Replacements in a minibinder against an Acidimicrobiales RNA methylase domain protein

The target was the ribosomal RNA adenine methylase transferase N-terminal domain-containing protein from Acidimicrobiales.

Target sequence: MSGAAGPWGWHQLDRRWCRRLVEQADIRPGELVLDVGAGTGAITSELVDAGARVVAVELHARRAATLRNRFAGRPVKVVQADASALRLPGRPFKVVANPPFAISTALLRQLTNPRSHLEQAALVLPAWAAVRWAAGRGVGGIASRSRFTIELGSRVPARGFRPAPPEAARLLLIRRSGPTPRRAPRSG

Starting minibinder: MDLEALTDEEFAEYRAQLGADRAAFQRKRGRALDGGTIDWAEVDRENDRLQRLQREADRVYLKRNP

Computed backbone of the complex, before any changes:
Amino acid sequence: MSGAAGPWGWHQLDRRWCRRLVEQADIRPGELVLDVGAGTGAITSELVDAGARVVAVELHARRAATLRNRFAGRPVKVVQADASALRLPGRPFKVVANPPFAISTALLRQLTNPRSHLEQAALVLPAWAAVRWAAGRGVGGIASRSRFTIELGSRVPARGFRPAPPEAARLLLIRRSGPTPRRAPRSG
Amino acid sequence: MDLEALTDEEFAEYRAQLGADRAAFQRKRGRALDGGTIDWAEVDRENDRLQRLQREADRVYLKRNP
């Protein structure tokens, strides 16, 4: 296999495409933004430059430690977590991520859940998966479309990653179109 | 299969094969977008299986490399 991925089978998005991803997320200063599968911090860096307060989620202890060092003193909280155990914020938040393959479906289901406080997401996915989610096909139930607008964004060519994936990727853009859920009272 | 029972070499080979399977799946799905009829139920089953296998491999990898 000549096109070896890194130790975790991941494809790092280059800086130009990280900037484009963050621009399409319409980040405003002070907003809470999650970078799920933060890796080396390329997306996190662009989010900080845009003025976000970032939660960088990373499963691997070494990568999490590196992220903490890289972003020391910056508005970044690094959470070492398995994304399947990740608890989403109970307040408005955005997601900008090139998520790990292993958790991408679970992540999308969590983000579009009726109790989610997600305002916007910009996700890098394999093109077929982005098309599937934007079309609402094959998932069963389209209830998330009453709460969210889900659209295709820019195509990301395979050469925009290191190492290059076997096919191009596509941005998936999710925006809240319904009311934000009320936070539960602390006593209840 | 008990991934924790594999030698380091066997586990590395398993992960490489899993990566190759994922790449083949991705290429097949990408080509289907160009005009083929897509059985999304089959796609979901295969994708779910591959994601499950990758999560298991990732957990074992983490145990070997804390």

All structures and effects described here were computed, not measured, and real binding may differ.

1. The first trial combined W40F, N47W and Q51E in the binder's second helix. Trp40 had rested on the target's Arg132 and Arg137, and Asn47 on Trp128, while Gln51 packed on Phe101 and Ala102 and hydrogen-bonded to Ser104, Thr105 and the Phe101 backbone. Binding was predicted to be looser than for the incumbent, the starting design. No reliable pose emerged, and with three sites altered, the cause could not be assigned.

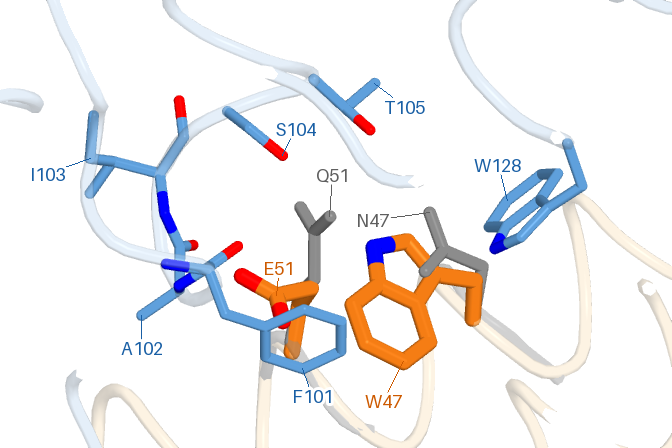
Q51E and N47W laid onto the earlier pose near target Phe101 to Thr105 and Trp128, with old side chains gray, new ones orange and target residues blue. In every panel, a dashed line is a polar contact in that particular model; only those that persist from model to model count as bonds in the text.

2. L50F enlarged a second-helix leucine that lay against the target's Phe101. According to the structural model, the replacement decreased binding. The variant could not be placed with confidence. Two aromatic rings can stack well, but perhaps there was too little room here for a second one.

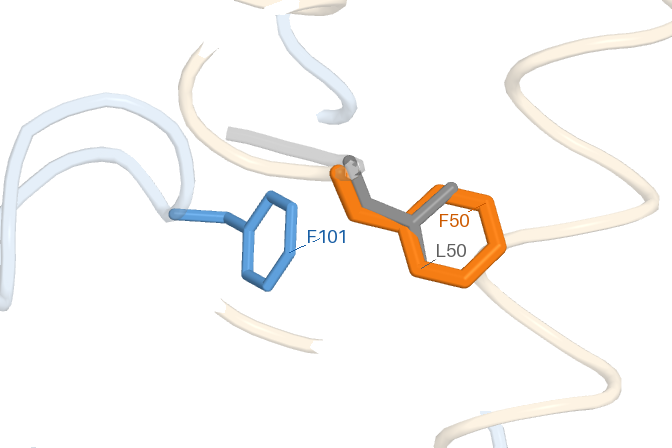
L50F beside target Phe101.

3. L33I moved the branch point of a first-helix side chain that touched the target's Ala127, Trp128 and Val131. The predicted interface was about as good as that of the incumbent, which stayed. Ile33 kept Trp128 and Val131 but lost Ala127, and the binder's Tyr61 left target Trp8. This greasy patch apparently accepted either isomer.

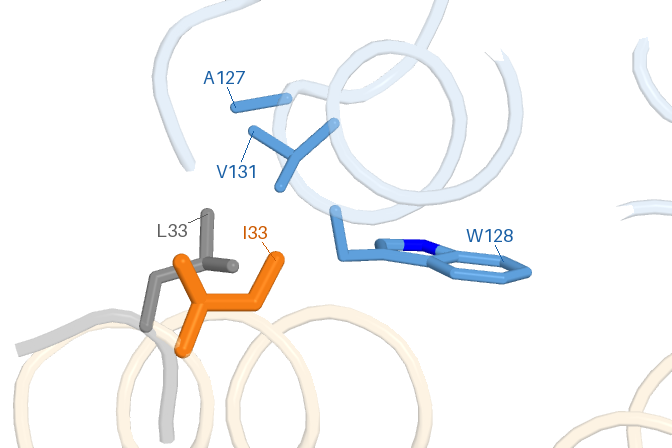
L33I with target Ala127, Trp128 and Val131.

4. R22L, Q54R and R59L came together. The binder's Arg22, in the first helix, had packed on target Phe101 and its Gln54 on Ala102, while its Arg59 had no steady partner. After these replacements, the computed affinity was lower. Without a dependable pose, there were no contacts to explain the drop.

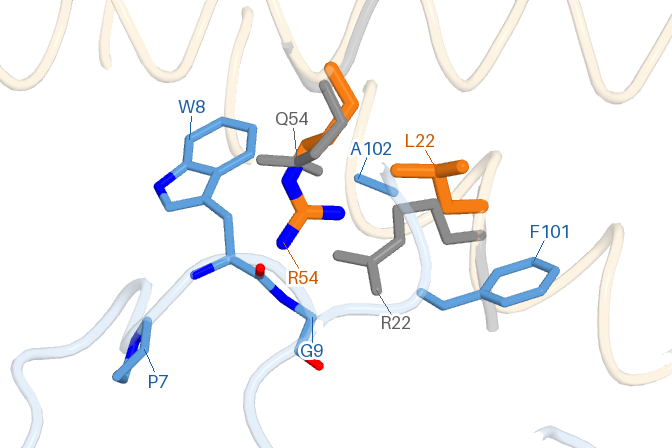
Q54R and R22L near target Trp8, Phe101 and Ala102.

5. R55N shortened a second-helix arginine that packed on the target's Ala102 and hydrogen-bonded to its backbone. It seemed from the model that this left affinity lower. The pose became uncertain. Asparagine probably lacked the reach to touch that loop, and it is also a poorer helix former.

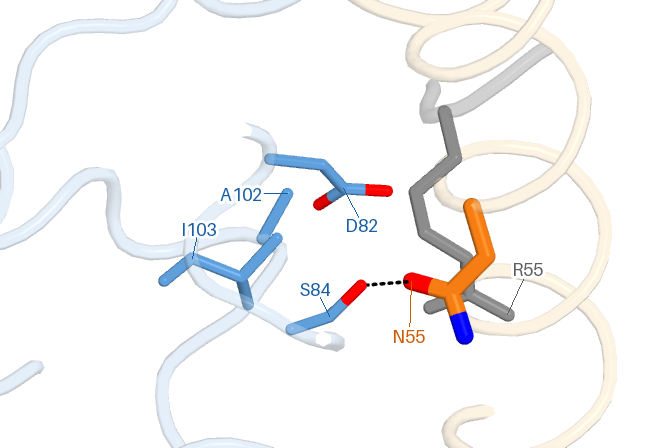
R55N near target Asp82, Ser84, Ala102 and Ile103.

6. W40D, Q51V and R55I replaced the binder's tryptophan against target Arg132 and Arg137, its glutamine bonded around Phe101 to Thr105, and its arginine on Ala102. The variant was dropped, being predicted to bind worse. No convincing complex formed. Valine and isoleucine side chains cannot hydrogen-bond, which may have mattered, though none of the replacements was isolated.

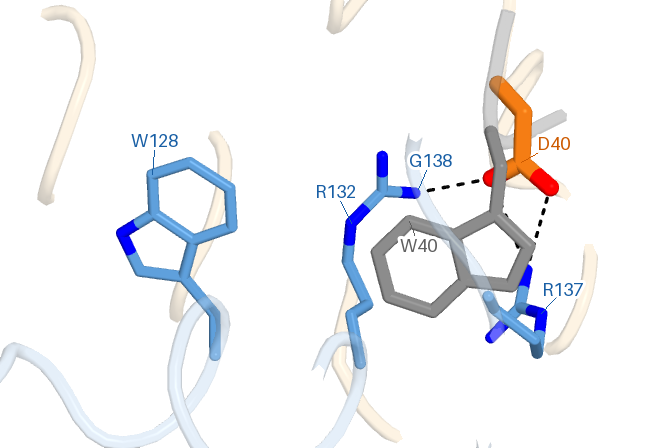
W40D near target Trp128, Arg132 and Arg137.

7. R22A, D44E and Q54R changed the binder's contacts with target Phe101 and Ala102, along with the salt bridge from its Asp44 to target Arg132. Modelled binding was far looser than the incumbent's. There was no trustworthy pose. Glutamate preserved the charge, so its extra length, the truncation at position 22 or the added arginine could each have contributed.

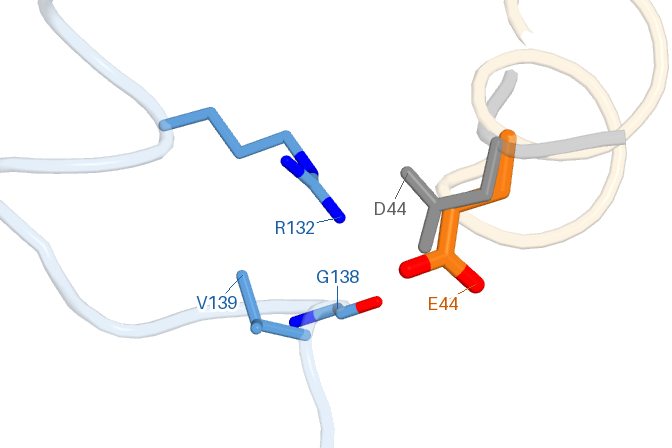
D44E laid onto the earlier pose near target Arg132, Gly138 and Val139.

8. Y61W enlarged the aromatic residue near the end of the binder's second helix, where tyrosine had packed on target Trp8. According to the structural model, it increased binding, and the variant became the incumbent. Trp61 lay against the target's Pro7 and His60 instead. In this pose, the broader indole plausibly bridged two loops that the tyrosine had not.

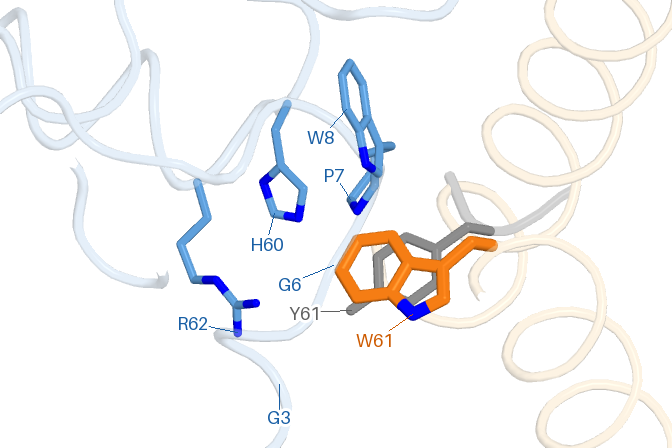
Y61W among target Pro7, Trp8, His60 and Arg62.

9. R15G, R22F and A23L all fell in the binder's first helix. In the new incumbent, Arg15 bonded to the backbone of target Gly6, Arg22 packed on Phe101, and Ala23 on Pro166. The predicted interface was far poorer than the incumbent's. The binder found no clear seat. Glycine may have loosened the helix, or the two larger hydrophobes may have fitted badly.

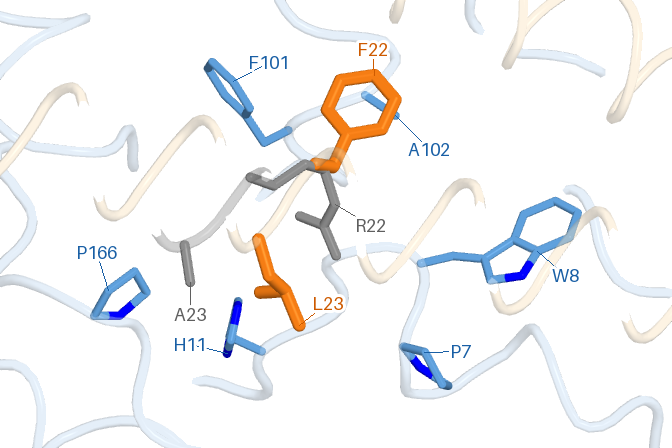
R22F and A23L near target Trp8, Phe101, Ala102 and Pro166.

10. F25H, L33A and Q51A altered two binder residues that packed on target Trp128, with Leu33 also touching Val131, and the glutamine bonded to Phe101, Ser104 and Thr105. After them, the expected affinity was much lower. The model could not settle on a pose. Giving up hydrophobic cover and hydrogen bonds at once was probably too much.

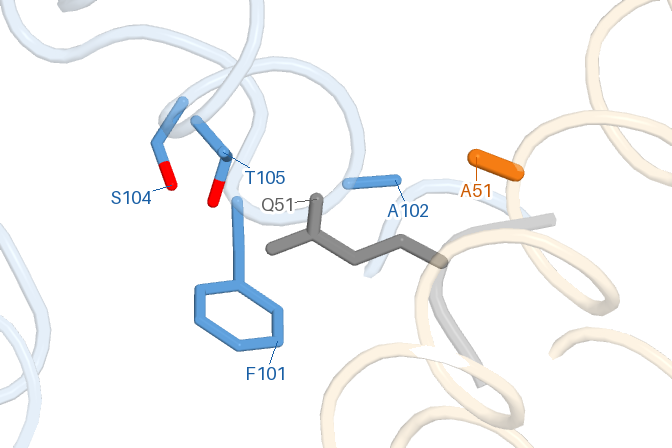
Q51A with target Phe101, Ala102, Ser104 and Thr105.

11. R29K exchanged one positive side chain for another where the binder's first helix lay on target Trp128. The computed affinity appeared to end up lower. Lys29 still touched Trp128, but the binder's Arg27 lost target Pro166. A flat guanidinium may lie on an indole better than an amine does, although the contacts did not show this directly.

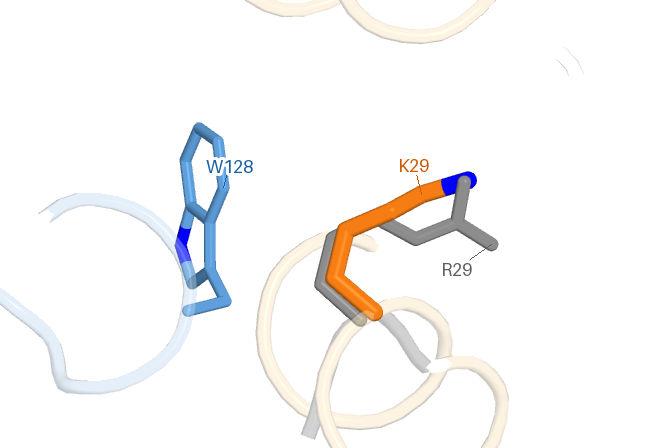
R29K against target Trp128.

12. R29Q, D44L and L62E replaced the binder's arginine on target Trp128, its aspartate paired with Arg132, and its leucine on Leu59 and His60. This variant was discarded, with far worse predicted binding. It had no credible pose. Leucine cannot form a salt bridge and glutamate suits a hydrophobic neighbour poorly, so several losses may have added up.

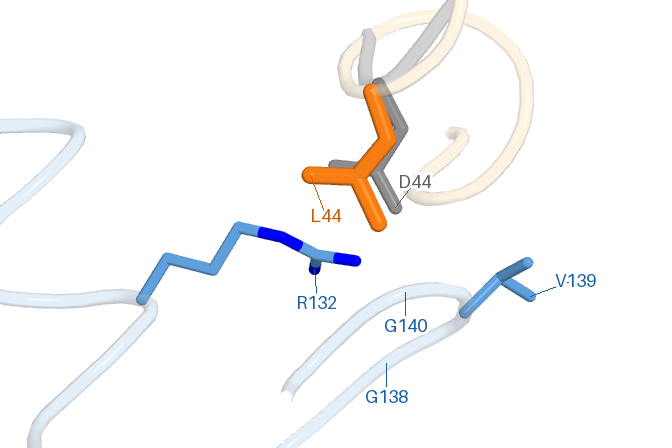
D44L laid onto the earlier pose near target Arg132 and Gly138 to Gly140.

13. G30A, Q51E and Q54M came next. The binder's Gly30 had only grazed target Glu167, while Gln51 and Gln54 both packed on Phe101 and Ala102, with Gln51 also making its three hydrogen bonds. Binding was expected to be much looser than the incumbent's. The placement was too uncertain to say which replacement was responsible.

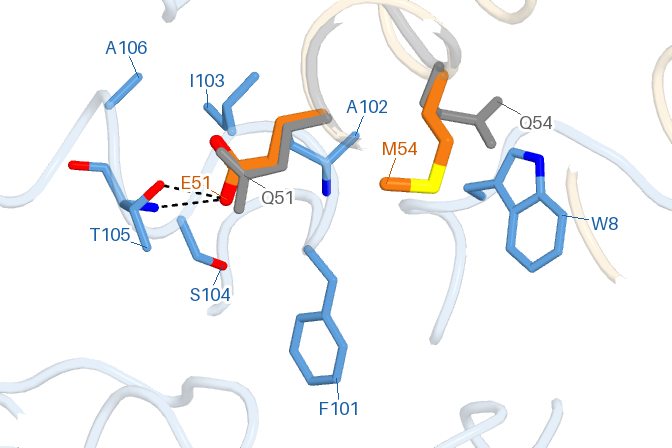
Q51E and Q54M near target Trp8 and Phe101 to Ala106.

14. R15K, L50H and L62N changed the binder's arginine bonded to target Gly6, its leucine on Phe101, and its leucine on Leu59 and His60. According to the structural model, they sharply decreased binding. No firm pose resulted. Making two hydrophobic contacts polar was a plausible cause, but the lysine could not be excluded.

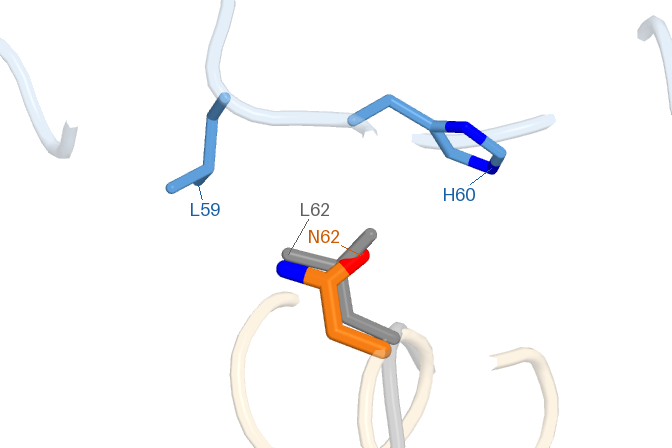
L62N laid onto the earlier pose beside target Leu59 and His60.

15. R22V, Q51E and D58H involved the binder's Arg22 on target Phe101, its Gln51 bonded around Phe101 to Thr105, and its Asp58, which just brushed Pro7, Trp8 and Ala102. The modelled interface was worse than the incumbent's. His58 packed on target Pro7, Trp8 and Leu59, but Val22 held nothing steadily, and Glu51 kept only Ala102 and a hydrogen bond to Thr105. The binder's Leu50 and Gln54 also left Phe101, which was thus uncovered with apparently too little in return.

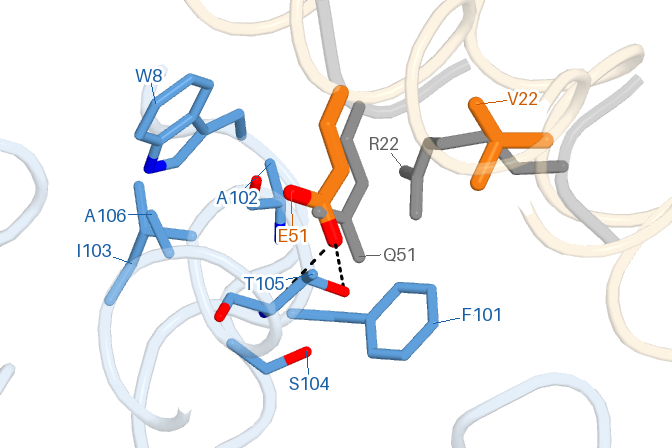
Q51E and R22V near target Trp8 and Phe101 to Ala106.

16. D58N alone removed the charge from the binder's aspartate at the fringe of target Pro7, Trp8 and Ala102. Afterwards, the predicted affinity was lower. Asn58 only skimmed Ala102. Such faint contacts did not explain the change.

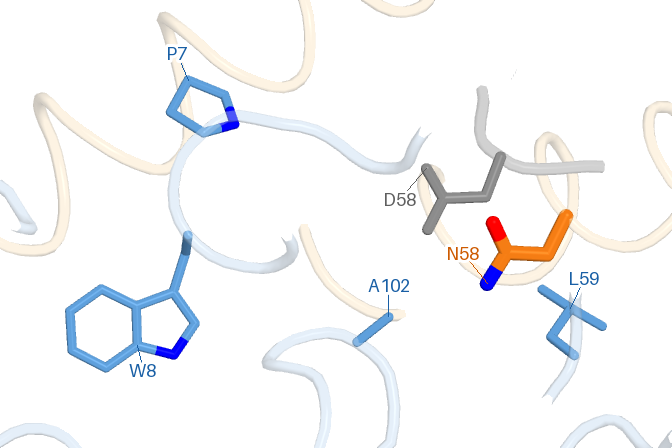
D58N near target Pro7, Trp8, Leu59 and Ala102.

17. Q51E, D58N and W61Y altered the binder's glutamine bonded to target Phe101, Ser104 and Thr105, its lightly touching aspartate, and its tryptophan on Pro7 and His60. The model suggested that this left affinity far higher, and the variant became the incumbent. The pose had shifted. Glu51 packed on target Ala102, Ile103 and Thr105 and bonded to the backbone of Ser104, Thr105 and Ala106, probably capping the start of that helix, where free amide groups welcome a carboxylate. Asn58 packed on target Leu59 and bonded to Asp82, which an aspartate would tend to repel. Tyr61 lay on target Leu59 and His60 and bonded to the Ala61 backbone. The binder's Arg22 moved to Ala102 and its Arg55 onto Ser84, while Phe101 was released. Since D58N had fared worse alone, and Q51E in other combinations, the gain probably depended on the replacements working together in the new pose.

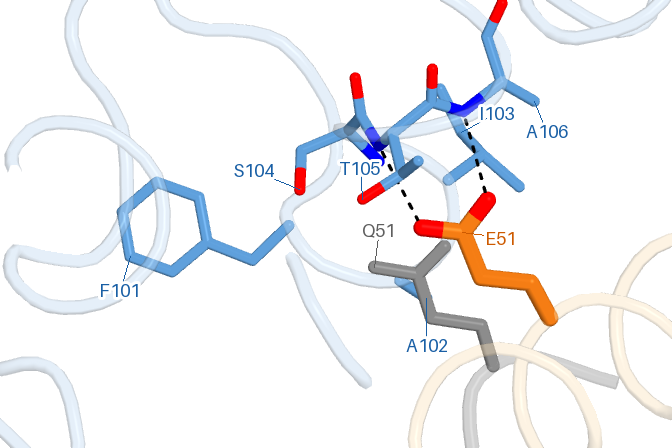
Q51E with target Phe101 to Ala106.

That last variant was the best overall, with a confidently predicted interface and far better computed binding than the start. With Tyr61 restored, it differed from the starting design only by Q51E and D58N.

Final sequence: MDLEALTDEEFAEYRAQLGADRAAFQRKRGRALDGGTIDWAEVDRENDRLERLQREANRVYLKRNP

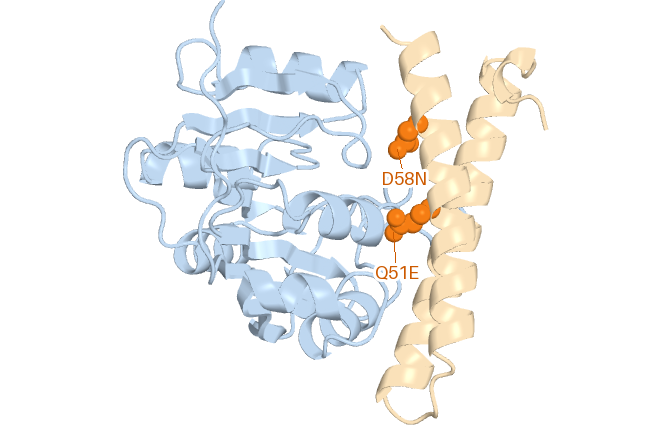
The final complex, with the target pale blue, the binder pale orange and the side chains that differ from the start as orange spheres.

The predictions favored a binder holding three regions of this target. At the helix beginning with target Ser104, they favored Glu51 facing the backbone, with the binder's Arg22 and Gln54 on the preceding loop and its Asp48 paired with target Arg109. At target Leu59, His60 and Asp82, they favored a neutral hydrogen-bonding Asn58, an aromatic Tyr61 and a hydrophobic Leu62. Positions 51, 58 and 61 were best treated as a set, since tryptophan at 61 had been preferred in the earlier pose. Around target Trp128, the favored cover came from the binder's Phe25, Arg29, Val43 and Asn47, with leucine or isoleucine at 33 on target Val131, and Trp40 and an acidic Asp44 against target Arg132.

The single replacements to avoid, as modelled in the earlier pose, were phenylalanine at 50, asparagine at 55, lysine at 29, and asparagine at 58 without its partners. Combinations that stripped hydrophobic contacts or the salt bridge also fared badly, though the share of each replacement remained unknown.